# Substitutions in a minibinder against an AraC effector-binding domain

The target is an AraC effector-binding domain-containing protein from Bacteroidota.

Target sequence: MNANIEIKEIPTLELAFITQIGHEGLGNAYAKLIQWAAPKGLLKEDSKMATIYHDSFKITDPDKVRMSACLILNEKTEVSGEIGLTTIEKGKFIVGHFEIGIHEFEKSWTGLFIWMNENGYKKAERNPFEIYHNNFNEHPEKIAIVDFYIPIE

Starting minibinder: DEDDLFEEAIDKLMELVDVIEGDGPSMAFMFAIQEAMELIKVYKSGDKEELEELIEEFEEMKEAFEKYLEEKEEENQ

Computed backbone of the complex, before any changes:
Amino acid sequence: MNANIEIKEIPTLELAFITQIGHEGLGNAYAKLIQWAAPKGLLKEDSKMATIYHDSFKITDPDKVRMSACLILNEKTEVSGEIGLTTIEKGKFIVGHFEIGIHEFEKSWTGLFIWMNENGYKKAERNPFEIYHNNFNEHPEKIAIVDFYIPIE
Amino acid sequence: DEDDLFEEAIDKLMELVDVIEGDGPSMAFMFAIQEAMELIKVYKSGDKEELEELIEEFEEMKEAFEKYLEEKEEENQ
């Protein structure tokens, strides 16, 4: 309903991350990222968070899917401890723009993969990810505004 | 100072997220992202009063959610 699907070339992104297994504790991982970033001067008003999925939901138990809570970086950064540094390399992606409730994420991802297959695209051997654009509090209906990214060949 | 208030706000957000996680991890995760982005926005604005208000808001939401969970448990009994 509130989906818009495009093919886009996405530039290289630099990200600080914390890896999590399953959804438990993922919320606190995001809070730890901004706690780490603040004294380093890395936070900007338009800073964005992302989740990278390292395992296929098709063949992996949801509670065992490795995922990374990420903060997108706008400058060269060094990391240590539990905070890692990674990149999303530039490339072609199917990008689905969704304005959905928090319980509709799984259905929406499934729909995007179905759309990929129906339109003859092949997923590349890179990780799908999502980027969050607006906070829930600013939307009158508590709708997440999120872009889902499937890497394609 | 603003950095000390930011750290307090983070601590209160983590406490709130933990309470929400008792109702469901996916709700807690999305709430955490939402509030972290708001917290970044308020922190970068440099407005200490807004940071203090956000801390109070987190505490109020935590108390309200705890009451909601207590009432939910009573209904299930």
């Amino acid at each position: 309903m509130n989906a818009n699907i495009e093919i886009k070339e996405i530039p290289t992104l630099e990200l600080a991350f914390i890896t999590q297994i399953g959804h438990e504790g993922l919320g606190n991982a995001y809070a730890k990222l901004i706690q780490w970033a603040a004294p380093k001067g890395l936070l900007k008003e338009d800073s964005k968070m992302a989740t990278i999925y390292h395992d296929s939901f098709k063949i992996t138990d949801p509670d065992k899917v490795r995922m990374s809570a990420c903060l997108i970086l706008n400058e060269k950064t060094e990391v240590s401890g539990e905070i890692g540094l990674t990149t999303i390399e530039k490339g072609k992606f199917i990008v689905g723009h969704f304005e959905i409730g928090i319980h509709e994420f799984e259905k929406s991802w499934t729909g995007l993969f179905i759309w990929m297959n129906e339109n003859g695209y092949k997923k590349a051997e890179r990780n799908p990810f999502e980027i969050y654009h607006n906070n829930f509090n600013e939307h009158p209906e508590k709708i997440a505004i999120v872009d889902f990214y499937i890497p394609i060949e | 100072d603003e950095d000390d208030l930011f750290e307090e706000a983070i601590d209160k957000l983590m406490e709130l997220v933990d309470v929400i996680e008792g109702d469901g991890p996916s709700m807690a995760f999305m709430f955490a992202i939402q509030e972290a982005m708001e917290l970044i926005k308020v922190y970068k604005s440099g407005d200490k009063e807004e940071l203090e208000e956000l801390i109070e808001e987190f505490e109020e939401m935590k108390e309200a959610f705890e009451k909601y969970l207590e009432e939910k448990e009573e209904e299930n009994q």

All structures and binding effects here are computed predictions that have not been tested by experiment.

1. Isoleucine in place of Glu35, on the binder's second helix, is predicted to diminish binding. The glutamate has no consistent partner on the target, and the variant cannot be placed reliably, so the contacts do not explain the loss. The starting design remains the incumbent, the best design so far.

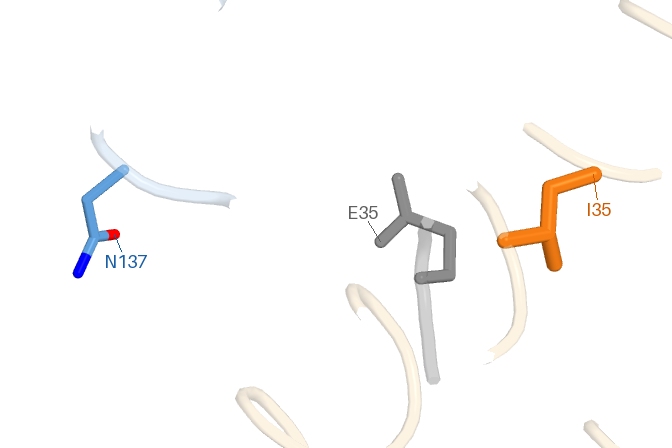
Isoleucine in place of Glu35 near target Asn137, with the old side chain gray, the new one orange and the target blue. Each close-up shows one of several predicted models, with close polar atoms joined by dashes; the text follows the consensus of the predictions, so the two can differ.

2. Aspartate in place of Glu21, on the first helix, comes out behind in the prediction. The glutamate rests against target Glu24 and hydrogen-bonds to the backbone of target Gly25. Aspartate keeps the charge but is one carbon shorter and may not reach, although the modeled complex is too uncertain to confirm this.

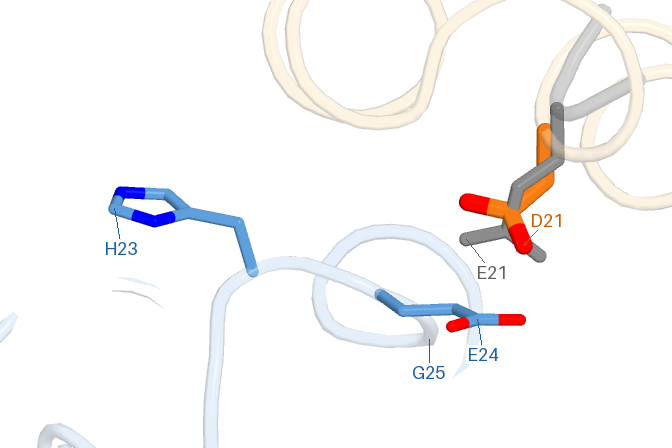
Aspartate in place of Glu21, with target His23, Glu24 and Gly25.

3. Aspartate in place of Glu35 makes a poorer predicted binder. There is no steady contact to lose, and no dependable structure of the variant to inspect. Keeping the negative charge is apparently not enough here.

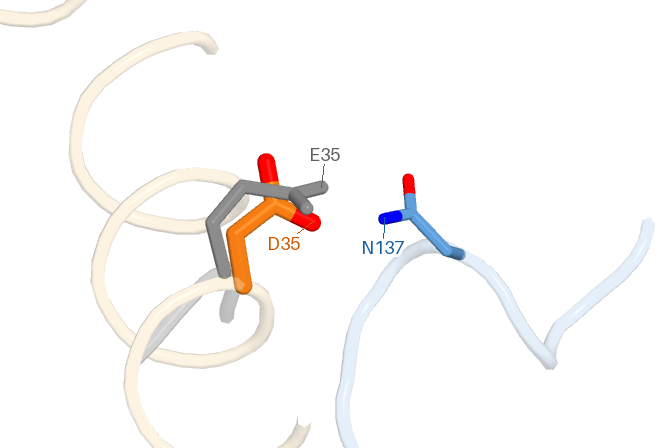
Aspartate in place of Glu35, overlaid on the incumbent's pose near target Asn137.

4. Methionine in place of Lys41, on the second helix, is predicted to diminish binding. The lysine only grazes target Glu45, and the variant's placement is unclear. A lost attraction between opposite charges is one possible cause.

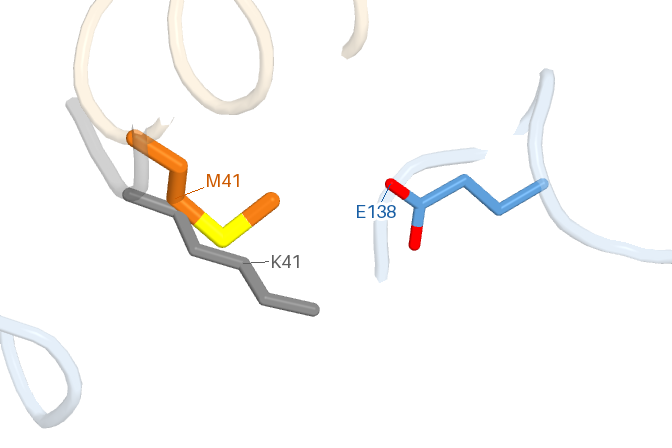
Methionine in place of Lys41, with target Glu138.

5. Serine in place of Ala32 and isoleucine in place of Tyr43, both on the second helix, come out behind in the prediction. Ala32 sits against target Gly27, and Tyr43 against target Ala38. A hydroxyl might crowd the first site, or isoleucine fall short of the second, but with no trustworthy model and two simultaneous changes, neither can be singled out.

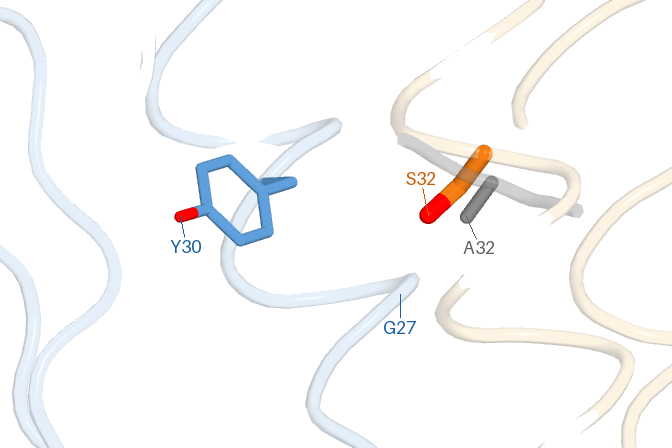
Serine in place of Ala32, with target Gly27 and Tyr30.

6. Lysine in place of Ser26, early in the second helix, is predicted to boost binding greatly. Serine makes no lasting contact, whereas lysine lies against target His23 and Ile102, probably because its long hydrocarbon stem spans the gap. Elsewhere, binder Pro25, Glu38 and Lys41 gain contacts with target Glu24, Phe136 and Glu45 respectively, while binder Glu21 and Gln34 lose some packing. This variant becomes the incumbent.

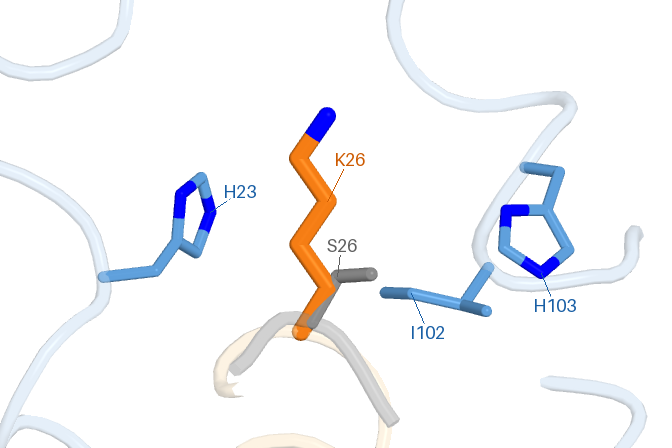
Lysine in place of Ser26, with target His23, Ile102 and His103.

7. Aspartate in place of Glu7, threonine in place of Val17 and valine in place of Ala36 make a far poorer predicted binder. On the incumbent's first helix, Glu7 hydrogen-bonds to target Gln35 and Val17 meets target Gly27 and Asn28; on the second, Ala36 touches target Met49. The variant has no clear binding arrangement. Shorter reach, added polarity or extra bulk could each contribute.

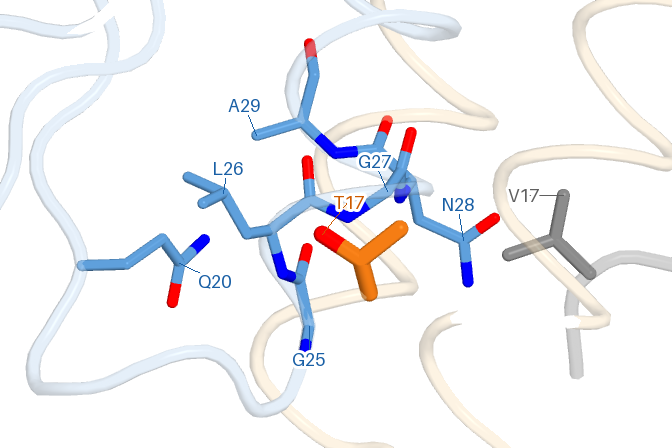
Threonine in place of Val17, overlaid on the incumbent's pose near target Gly27 and Asn28.

8. Aspartate in place of Ala28 and glycine in place of Ile33, both on the second helix, come out far behind in the prediction. Ala28 merely brushes target Gly27, but Ile33 nestles against target Tyr30 and Tyr132. Glycine removes that hydrophobic side chain and tends to loosen helices. This is a plausible cause, though the new charge may matter too and the variant cannot be positioned with confidence.

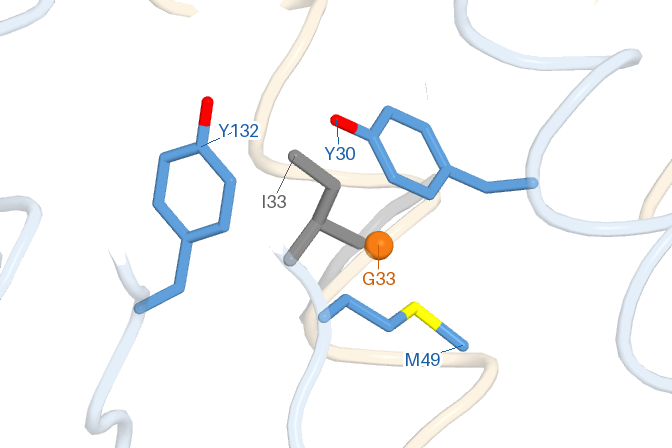
Glycine in place of Ile33, overlaid on the incumbent's pose near target Tyr30, Met49 and Tyr132.

9. Valine in place of Lys44, late in the second helix, makes a much better predicted binder and the new incumbent. Both side chains contact target Leu43, Lys44 and Glu45, but valine gives up a hydrogen bond to the Leu43 backbone. A compact nonpolar group may settle here at less cost than a flexible, charged one. Among other shifts, binder Leu39 gains contact with target Ile34, and binder Lys26 loses target Ile102.

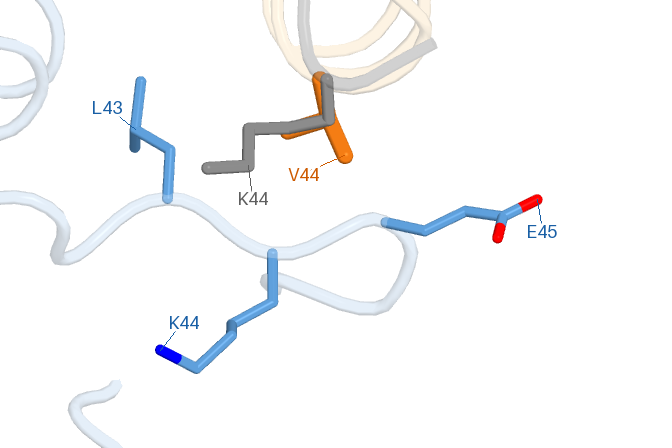
Valine in place of binder Lys44, with target Leu43, Lys44 and Glu45.

10. Tyrosine in place of Glu21 is predicted to diminish binding sharply. The ring leans on target Glu24, but the hydrogen bond to the backbone of target Gly25 disappears. Together with the aspartate result, this suggests that the site favors a hydrogen-bond acceptor with glutamate's particular reach.

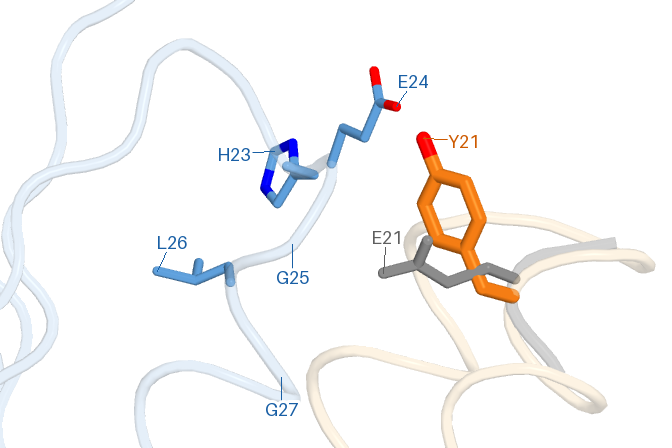
Tyrosine in place of Glu21, with target His23 through Gly27.

11. Aspartate in place of Met61, on the third helix, leaves predicted binding about the same. Neither residue has a regular target contact, which probably explains why such a large chemical change matters so little. The incumbent keeps its methionine.

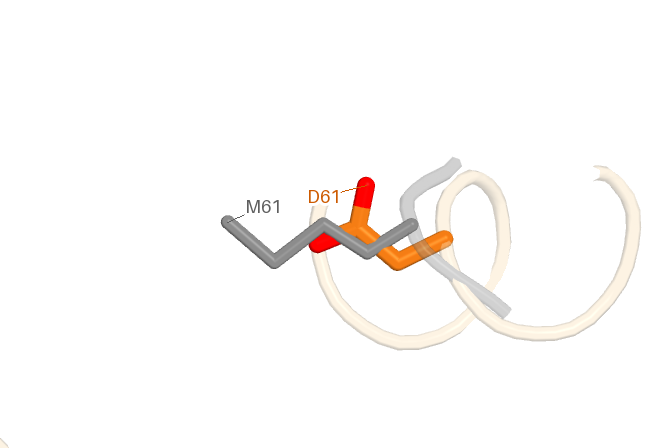
Aspartate in place of Met61, with no target residue close enough to draw.

12. Methionine in place of Lys26 and threonine in place of Phe29, both on the second helix, come out ahead in the prediction. Methionine keeps the contact with target His23 and adds target Phe105. Threonine loses the ring's contact with target Tyr30 but retains target His23 and Leu26, adds Gly27 and hydrogen-bonds to the His23 backbone. Either the nonpolar packing or the new bond could account for the gain, and both substitutions carry forward.

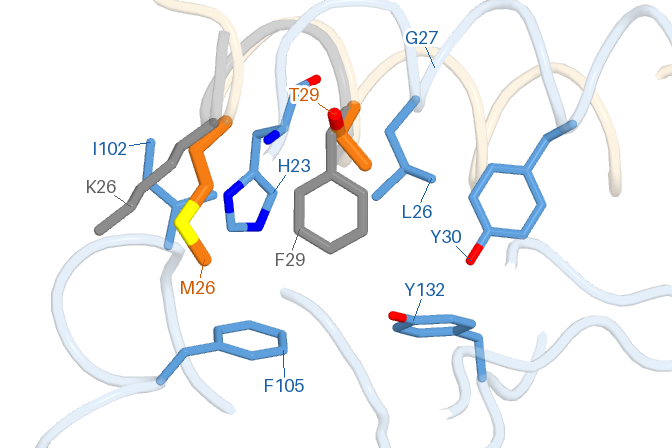
Methionine in place of Lys26 and threonine in place of Phe29, with target residues including His23, Leu26 and Phe105.

13. Valine in place of Ile10, threonine in place of Asp18 and glycine in place of Gln34 are predicted to boost binding. On the first helix, Val10 still meets target Ala31, Ile34 and Gln35, and Thr18 preserves a hydrogen bond to target Asn28. Position 34, on the second helix, only skims the target before and after. Nearby, however, binder Met30 gains contact with target Phe136, and the backbone of binder Phe31 hydrogen-bonds to target Asn137. Glycine may let the helix approach more closely, but its effect is not isolated. All three join the incumbent.

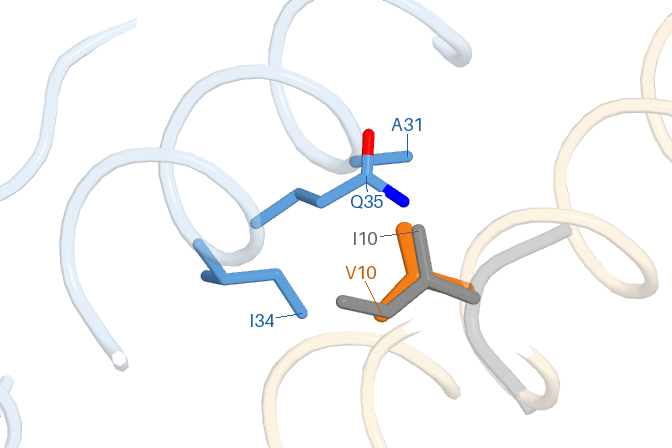
Valine in place of Ile10, with target Ala31, Ile34 and Gln35.

14. Proline in place of Phe6, early in the first helix, makes a far poorer predicted binder. Phenylalanine covers a hydrophobic patch formed by target Ile34, Ala38 and Leu43, which proline fails to engage. Binder Glu7 also loses target Gln35, and binder Val10 loses target Ile34, suggesting that proline disturbs the helix as well as removing the ring.

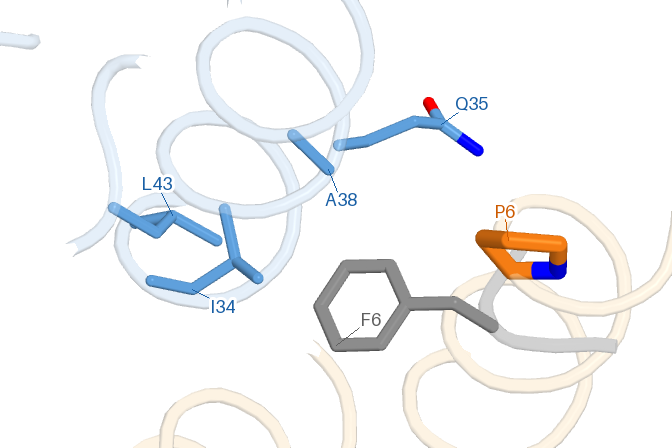
Proline in place of Phe6, with target Ile34, Gln35, Ala38 and Leu43.

15. Lysine in place of Met26 and glutamine in place of Met37 come out about level in the prediction. Lysine keeps target His23 but loses target Ile102, which methionine now touches in the incumbent. Farther along the second helix, glutamine trades packing against target Tyr132 and Asn134 for contact with target Met49 and hydrogen bonds to the Met49 and Tyr132 backbones. Gains and losses may cancel, and neither substitution is kept.

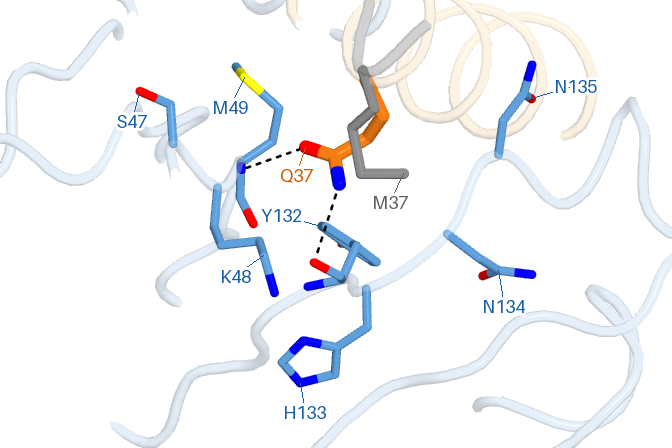
Glutamine in place of Met37, with target residues including Met49, Tyr132 and Asn134.

16. Histidine in place of Leu39, on the second helix, is predicted to diminish binding greatly. Leucine presses against target Ile34, while histidine finds no stable partner. Binder Phe6 also slips off target Ile34 and Leu43, so the more polar ring seems to unsettle the surrounding hydrophobic cluster.

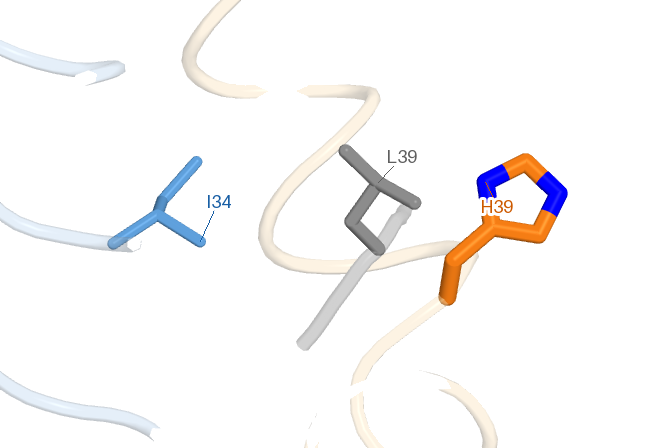
Histidine in place of Leu39, with target Ile34.

17. Asparagine in place of Glu7, lysine in place of Met26 and isoleucine in place of Glu38 leave predicted binding essentially unchanged. Asn7 keeps the hydrogen bond from its backbone to target Gln35 but loses the packing there, and Lys26 again lacks target Ile102. On the second helix, Ile38 turns a glancing contact into packing against target Asn135 and Glu138, perhaps compensating. The incumbent stands.

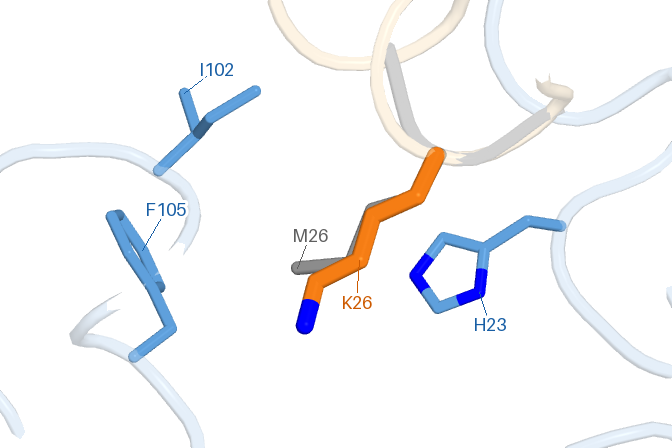
Lysine in place of Met26, with target His23, Ile102 and Phe105.

The best design overall is variant 13, which differs from the start by carrying Val10, Thr18, Met26, Thr29, Gly34 and Val44. It is a far better predicted binder than the starting design, and its interface is modeled with confidence.

Final sequence: DEDDLFEEAVDKLMELVTVIEGDGPMMATMFAIGEAMELIKVYVSGDKEELEELIEEFEEMKEAFEKYLEEKEEENQ

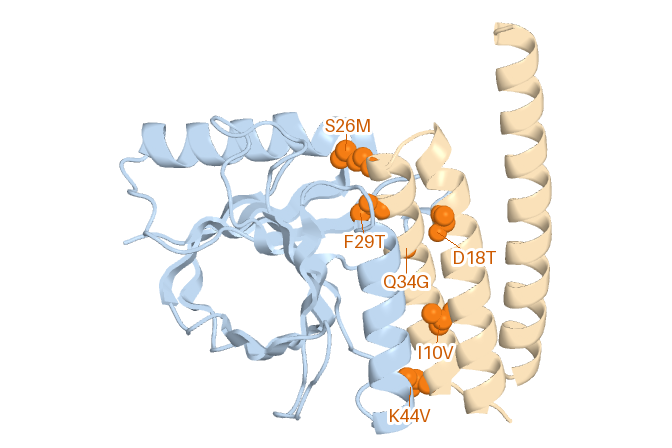
The final complex, with the target pale blue, the binder pale orange and the side chains that differ from the start as orange spheres.

Against this target, the predictions favor an interface carried by the binder's first two helices. The target patch around Ile34, Ala38 and Leu43 calls for hydrophobic side chains, supplied by binder Phe6, Val10, Leu39, Ile40 and Tyr43, with a compact valine preferred to lysine at position 44. Binder Met30 and Ile33 provide further nonpolar cover for the target's aromatic Tyr30, Phe105, Tyr132 and Phe136.

Around target His23 through Asn28, the predictions favor reach and well-placed hydrogen bonds. Binder position 26 suits a long side chain, with no clear preference between lysine and methionine. Binder Glu21 and Thr29 bond to the target's backbone, and Thr18 to target Asn28.

The clearest things to avoid in the binder are proline at position 6, histidine at 39, and tyrosine or aspartate at 21. Glycine at 33 is suspect, though tried only in combination. The predictions also favor keeping Glu35 and Lys41, despite their sparse contacts in the starting design.